# Mutating a minibinder against an orchid B3 domain protein

The binder covers a patch formed by a helical stretch of the target, the edge of a strand and neighbouring loops, including the N-terminal tail. The target is the B3 domain-containing protein At1g05920-like from Dendrobium catenatum, possibly just one domain of it, and the binder has 64 residues in three helices.

Target sequence: MEILDAPKLPPWTQRVANDYCAFGLNFLTVKILDSTDVSEEHGRISIPELLANDMLRIYLSLNERAIVDSTEKDGPIGMLNDGLNVLVFIPGMRLELKLTSWDVFDIVTNIKGSDWPRCVEYLKLKEGDKVAIWIFRSQENSDKKDMPCFIFHKL

Starting binder: QIFNFSNFSKFGFTREELEDNEEYVERQLEKAEKNGGSEKKERRIESLEFLLEFVIKLIKKLEQ

Predicted structure:
Amino acid sequence: MEILDAPKLPPWTQRVANDYCAFGLNFLTVKILDSTDVSEEHGRISIPELLANDMLRIYLSLNERAIVDSTEKDGPIGMLNDGLNVLVFIPGMRLELKLTSWDVFDIVTNIKGSDWPRCVEYLKLKEGDKVAIWIFRSQENSDKKDMPCFIFHKL
Amino acid sequence: QIFNFSNFSKFGFTREELEDNEEYVERQLEKAEKNGGSEKKERRIESLEFLLEFVIKLIKKLEQ
Repeated sequence: MEILDAPKLPPWTQRVANDYCAFGLNFLTVKILDSTDVSEEHGRISIPELLANDMLRIYLSLNERAIVDSTEKDGPIGMLNDGLNVLVFIPGMRLELKLTSWDVFDIVTNIKGSDWPRCVEYLKLKEGDKVAIWIFRSQENSDKKDMPCFIFHKL
Repeated sequence: QIFNFSNFSKFGFTREELEDNEEYVERQLEKAEKNGGSEKKERRIESLEFLLEFVIKLIKKLEQ
């Protein structure tokens, strides 16, 4: 059996966990960015790893999974189908993005939106960089209480 | 640790959701096994078996 070794959570995430009353933390993957992930034309990061996509699907509620999977027909560009609202945390910044999927033989999940190019500029991300990704739930009682939350940490 | 996994089932999943997740993983295993064996598919089968065990453990925690 192959077991994924999770990187350690960086110290900056403790404030996020406290502010959002985080629970249910799970490591998903380390993404090695390709040129399309850092291109301003696409505005998204893709998660093509099948195991990460399976873990994500079992993590989401049935309703959330249905929302994400209903966007798969549109391919990489995305359509008026908005996808599932998510929050993504990086050091010093919170991003509001959408979780979507592509309709391919294998499941491919995207995290996309206008905040993604801002993240690329802010972290100076480039092709070949490694980004560790975790998912968690927030117990915060606000308009965003049902949104899945992610932590992105540039390695 | 900043996050605590030991209470994952208490905060994230209903029994119905966990049972649906078990079925999901079983379906993915059936598909992977039917397609036959590249090394990458064998690694996915092993990982799916790990995920299935994880989901079953969460269901057992709810039964207690």

Every structure and outcome here comes from prediction, with no binding measured. A script picks the mutations, all in the binder, and each mutant is compared with the incumbent, the best design so far.

## F8Y, D20N, Y24N

Binder F8 rests on target N26 and Y59, and D20 on target L62. Y24 lies across target D54, R57 and I58, hydrogen bonding to D54. The mutant is inferior by the score and has no reliable pose. Losing the broad ring at 24 is one plausible cause.

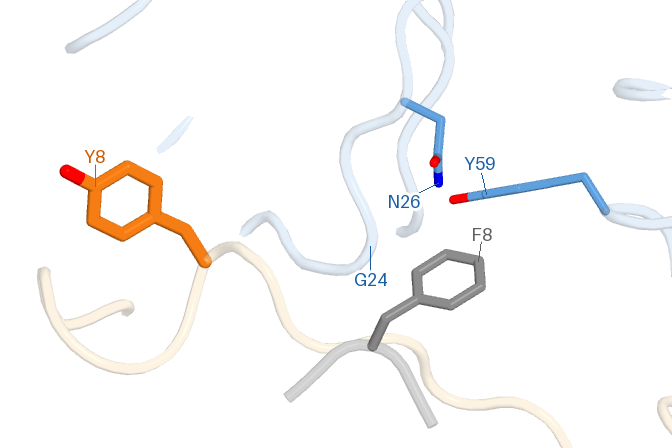
F8Y overlaid on the incumbent's pose near target G24, N26 and Y59, with the old side chain gray, the new one orange and target residues blue. Dashes in these pictures mark polar contacts in a single prediction; some don't hold up in repeat predictions, and the text doesn't count them.

## F5K, E46D, F50M

Binder F50 touches target M1, while F5 and E46 have no lasting target contact. By the score, this mutant is inferior, and its placement is uncertain. Removing two aromatic rings may disturb the binder's own packing.

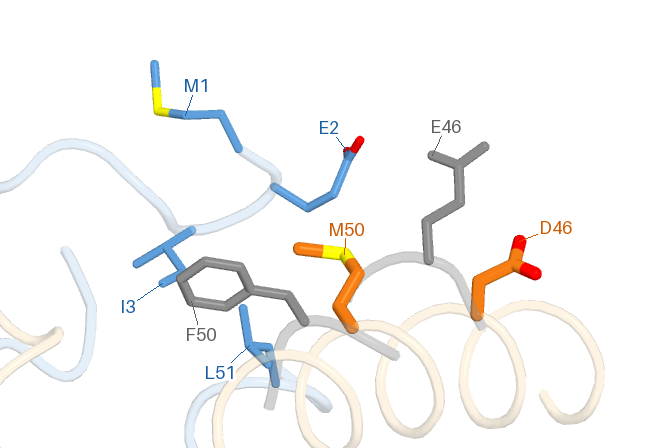
F50M and E46D near target M1, E2, I3 and L51.

## F11Y, E46A, L48A

Binder F11 leans on target F23 and L48 on target D54, with E46 not engaged. The result is inferior by the score. No dependable complex emerges, though alanine at 48 presumably leaves a gap.

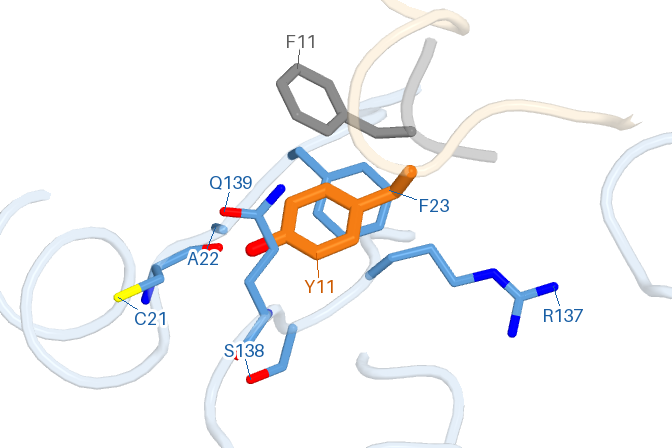
F11Y overlaid on the incumbent's pose near target F23 and R137.

## S47A, F50L, L51K

In helix 3, S47 meets target L51, F50 meets target M1, and the binder's own L51 sits against target L51 and M55. The mutant is inferior by the score, without a trustworthy pose. A lysine charge probably suits that greasy patch poorly.

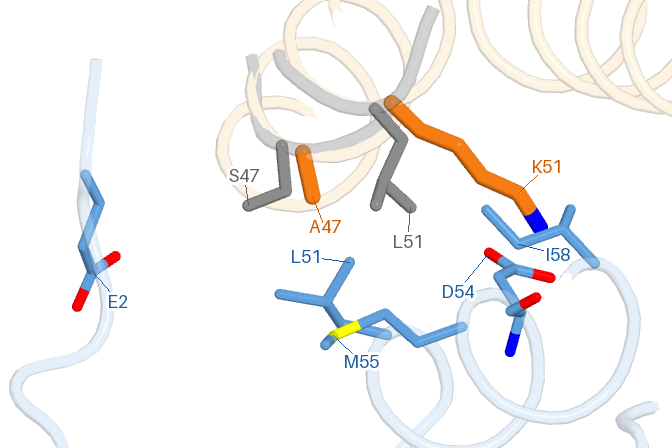
L51K and S47A overlaid on the incumbent's pose near target L51, D54 and M55.

## F3W, N21W, E46Y

Binder N21 sits on target I58, hydrogen bonding to its backbone and to target R65. F3 and E46 lack steady contacts. The score rates this mutant inferior, and its docking is unresolved. Tryptophan likely cannot reproduce the small amide's bonds.

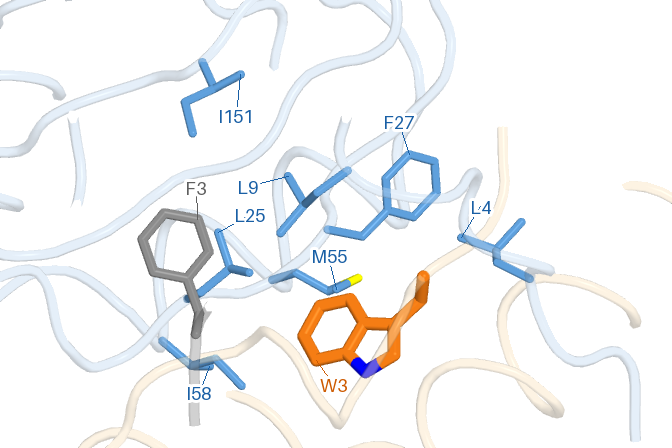
F3W overlaid on the incumbent's pose near target L25, F27 and M55.

## F3V, Y24Q, F50I

These mutations remove the unengaged F3, the Y24 ring over target D54, R57 and I58, and the F50 ring beside target M1. The outcome is inferior by the score, with no convincing pose. Any of the lost rings could matter.

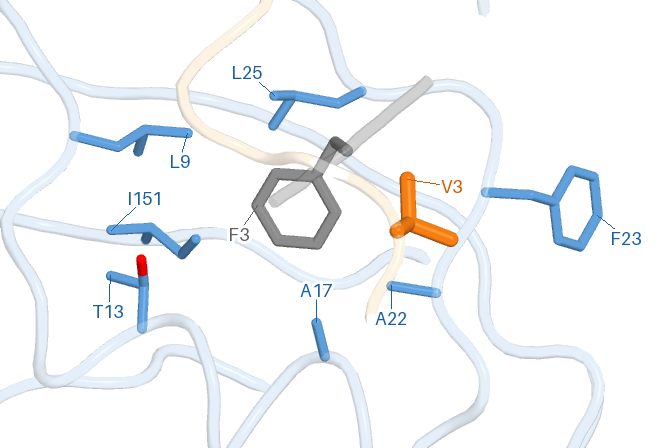
F3V near target L9, F23 and L25.

## E17A, D20S, R44Y

Binder E17 grazes target S61, and D20 rests on target L62. R44 touches target L50 and forms a salt bridge with target D54. This mutant is far superior by the score and becomes the incumbent.

The pose shifts. Y44 covers target L50 and L51 while hydrogen bonding to D54, A17 meets target L62, and S20 only brushes target L62 and R65. The backbone of binder N4 gains a bond to target N26, though some packing elsewhere is lost. Tyrosine plausibly suits a site with leucines beside a carboxylate, but the three mutations share the credit.

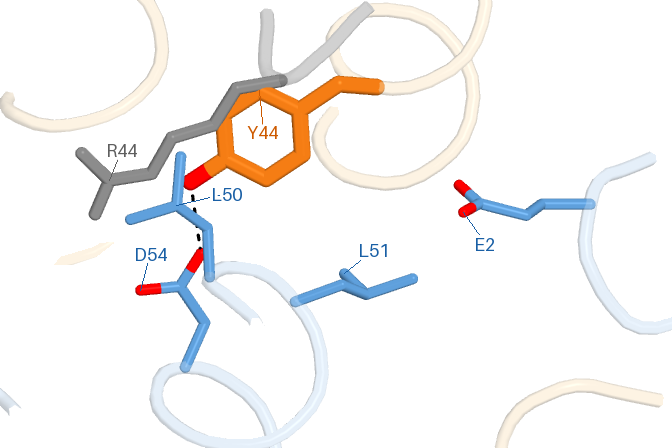
R44Y near target L50, L51 and D54.

## N4D, F11I, A17E

Binder N4 bonds through its backbone to target N26, F11 now contacts target F23, G24, Y59 and R137, and A17 touches target L62. By the score the mutant is superior, so all three mutations carry forward.

D4 keeps the backbone bond, and I11 retains target G24 and Y59. The restored E17 lies on target S61 and L62 and bonds to the L62 backbone, suggesting that alanine was not essential to the previous gain. Binder N7 now bonds to the backbone of target L25, perhaps because the smaller I11 lets helix 1 settle closer.

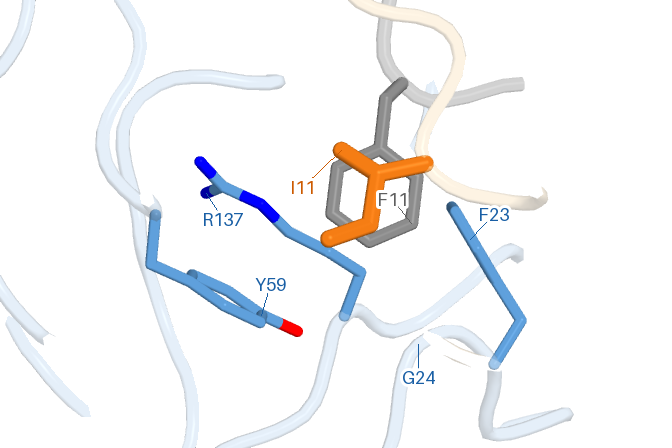
F11I near target F23, G24, Y59 and R137.

## F3K, E17D, Y44N

Binder F3 now rests on target M55, E17 on target S61 and L62, and Y44 on target L50, L51 and D54. The mutant is far inferior by the score.

The binder shifts, and K3 loses steady contact. D17 keeps only the bond to the target L62 backbone, and N44 only target L50. Reduced nonpolar coverage at all three sites is the likely cost.

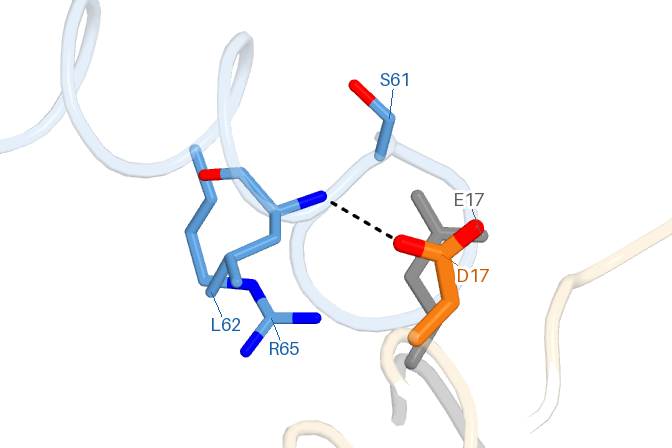
E17D near target S61, L62 and R65.

## N7F, Q28Y, Y44W

Binder N7 hydrogen bonds to the target L25 backbone, while Q28 and Y44 both bond to target D54. The score marks this mutant far inferior, and no settled pose results. Bulkier rings may crowd these sites and disrupt their bonds.

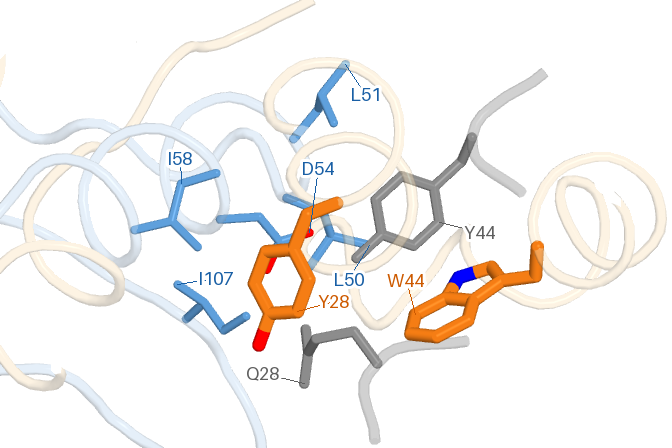
Y44W and Q28Y overlaid on the incumbent's pose near target L50, L51 and D54.

## Y24N, R43Q, F50K

Binder Y24 spans target D54, R57 and I58, F50 touches target M1, and R43 has no steady partner. This combination is far inferior by the score.

N24 merely skims target R65, Q43 skims target M1, and K50 disengages. Binder Q28 loses its bond to target D54, although K31 gains a salt bridge with target D106. Asparagine seems too short to replace the tyrosine.

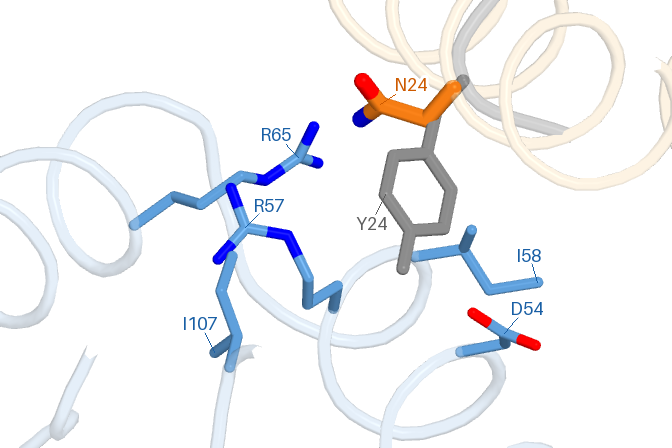
Y24N near target D54, R57, I58 and R65.

## D4K, F8L, Q28F

The backbone of binder D4 bonds to target N26, F8 sits on target I58 and Y59, and Q28 bonds to target D54. By the score, the mutant is far inferior, with no credible placement. Phenylalanine cannot hydrogen bond to the aspartate, which may contribute.

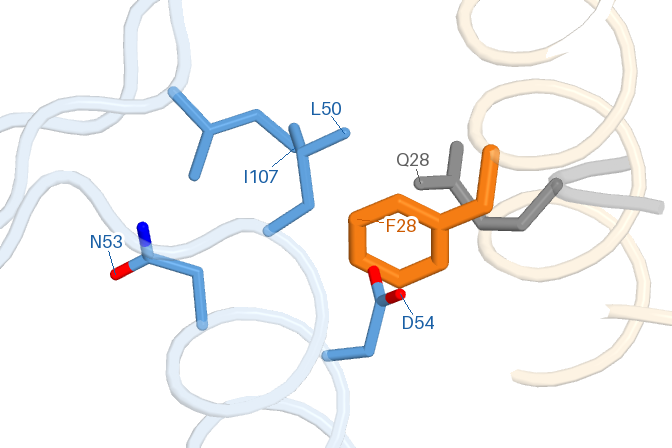
Q28F overlaid on the incumbent's pose near target L50, N53 and D54.

## I2L, F8L, K10Q

Binder I2 contacts target I3 and M55, F8 contacts target I58 and Y59, and K10 only grazes target F23. The mutant is superior by the score and takes over as incumbent.

L2 lies against target I3, D5 and F27, and L8 against target M55 and Y59. Q10 rests on target F23 and bonds to the G24 backbone. Binder Q1 gains a backbone bond to target D5, and F3 reaches target L51. A closer fit of the binder's N-terminal segment probably explains the gain. Leucine at 8 is tolerated here, pointing suspicion at D4K or Q28F in the previous mutant.

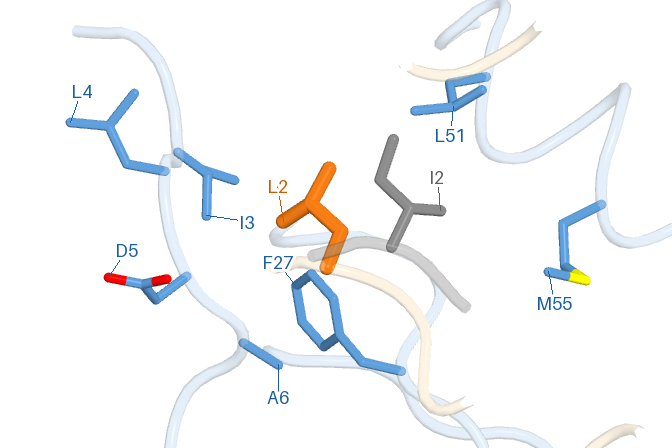
I2L near target I3, D5 and F27.

## F13Y, E17R, R43K

Binder F13 rests on target Y59 and E17 on target S61 and L62. R43 now forms a salt bridge with target E2 and touches L4. The result is far inferior by the score.

Y13 and R17 bond to the backbones of target I58 and Y59, respectively, but R17 sits near the positive target R137, and K43 loses steady contact. Repulsion and the missing salt bridge likely outweigh the new bonds.

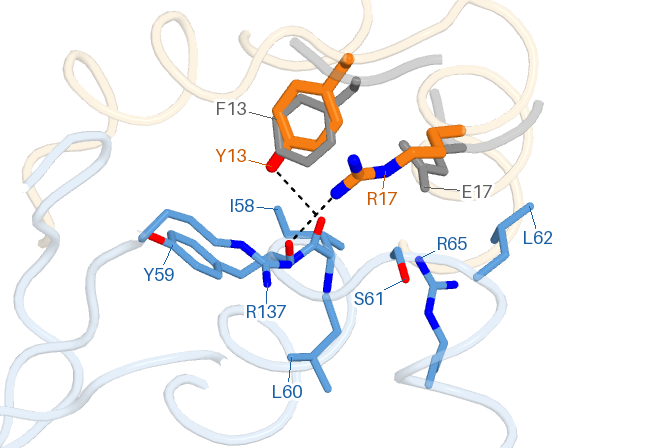
E17R and F13Y near target I58, Y59, S61 and R137.

## L2M, N21F, R43V

Binder L2 meets target I3, D5 and F27, N21 bonds to target I58 and R65, and R43 pairs with target E2. The score finds this mutant far inferior, and its pose is indeterminate. Phenylalanine and valine cannot supply those polar links, a probable cause.

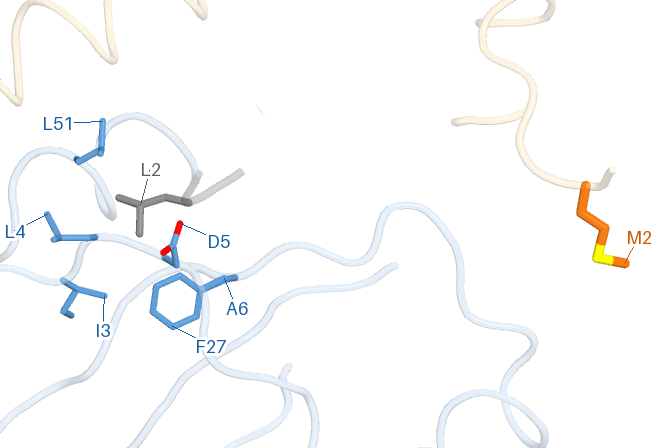
L2M overlaid on the incumbent's pose near target I3, D5 and F27.

## D4Y, Q10L, S20A

Binder D4 bonds to target N26, Q10 to the target G24 backbone, and S20 by now to target R57 and R65. The mutant is inferior by the score.

All three replacements make only glancing contact, and binder Q1 and L2 loosen from the target's tail. These positions appear to need hydrogen bonds more than nonpolar surface.

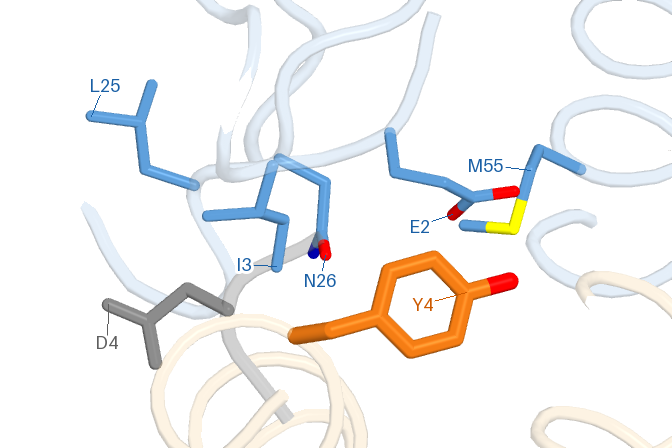
D4Y near target I3, L25 and N26.

## R27Y, R43N, L48E

Binder R27 sits near the like charge of target R57, R43 pairs with target E2, and L48 rests on target D54. By the score this mutant is far inferior, and it lacks a reliable pose. Glutamate beside D54 and a lost salt bridge could mask any relief at 27.

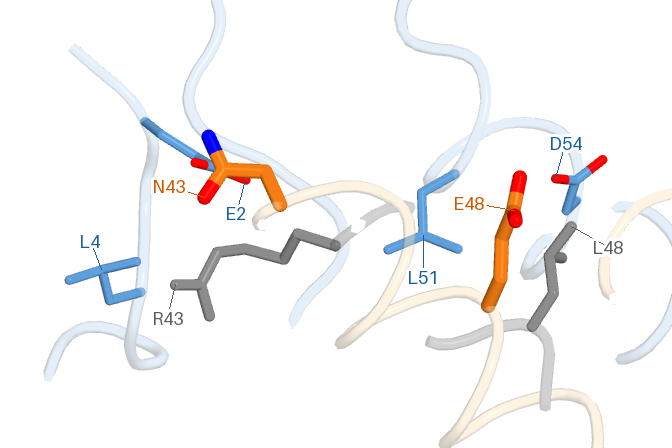
R43N and L48E overlaid on the incumbent's pose near target E2, L4 and D54.

## D4N, N7Q, Q28R

Binder D4, N7 and Q28 hydrogen bond to target N26, L25 and D54, respectively. The mutant is about level by the score, so the incumbent stays.

N4 keeps the backbone bond, Q7 bonds to the backbones of target G24 and L25, and R28 forms a salt bridge with target D54. Binder Q10 slips off target F23. Preserving each polar role probably explains the tie.

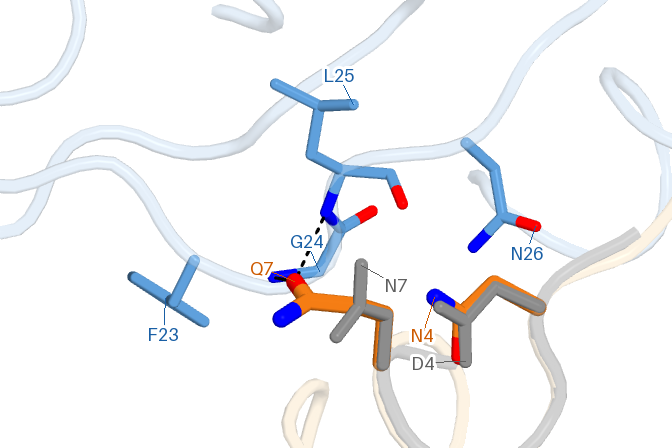
N7Q and D4N near target G24, L25 and N26.

## The final design and what the target favors

The best design is the I2L, F8L, K10Q mutant, which also carries N4D, F11I, D20S and R44Y. It is far superior to the start by the score, with a confidently predicted interface.

Final binder: QLFDFSNLSQIGFTREELESNEEYVERQLEKAEKNGGSEKKERYIESLEFLLEFVIKLIKKLEQ

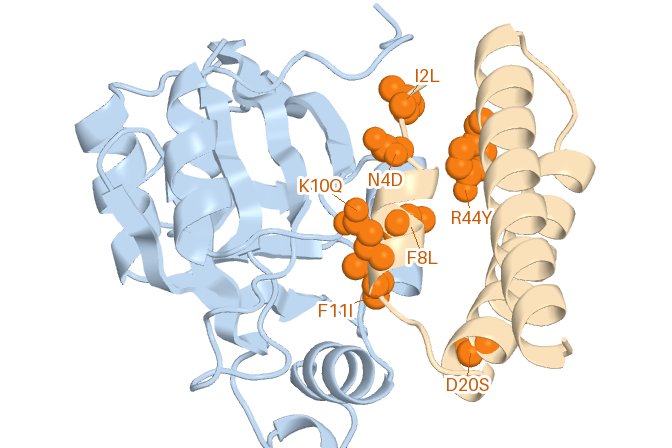
The whole final complex, with the target pale blue, the binder pale orange and side chains that differ from the start as orange spheres.

Because mutations came in threes, preferences at single positions are inferences. The predictions favor tyrosines at binder 24 and 44, covering target I58, L50 and L51 while bonding to D54, with glutamine or arginine at 28 as another partner for that aspartate. They favor nonpolar side chains at binder 2, 3, 8, 11, 13 and 51, against target F27, L51, M55, I58 and Y59.

Around this core, they favor amides at binder 7 and 10 for the backbone of target G24 and L25, and aspartate or asparagine at 4 beside target N26. Binder E17 suits target L62, S20 and N21 suit target R65, and R43 suits target E2.

The predictions disfavor shrinking either tyrosine, replacing the polar side chains at 7, 21 or 28 with rings, putting charge at binder 3 or 51, and placing like charges beside target D54 or R137.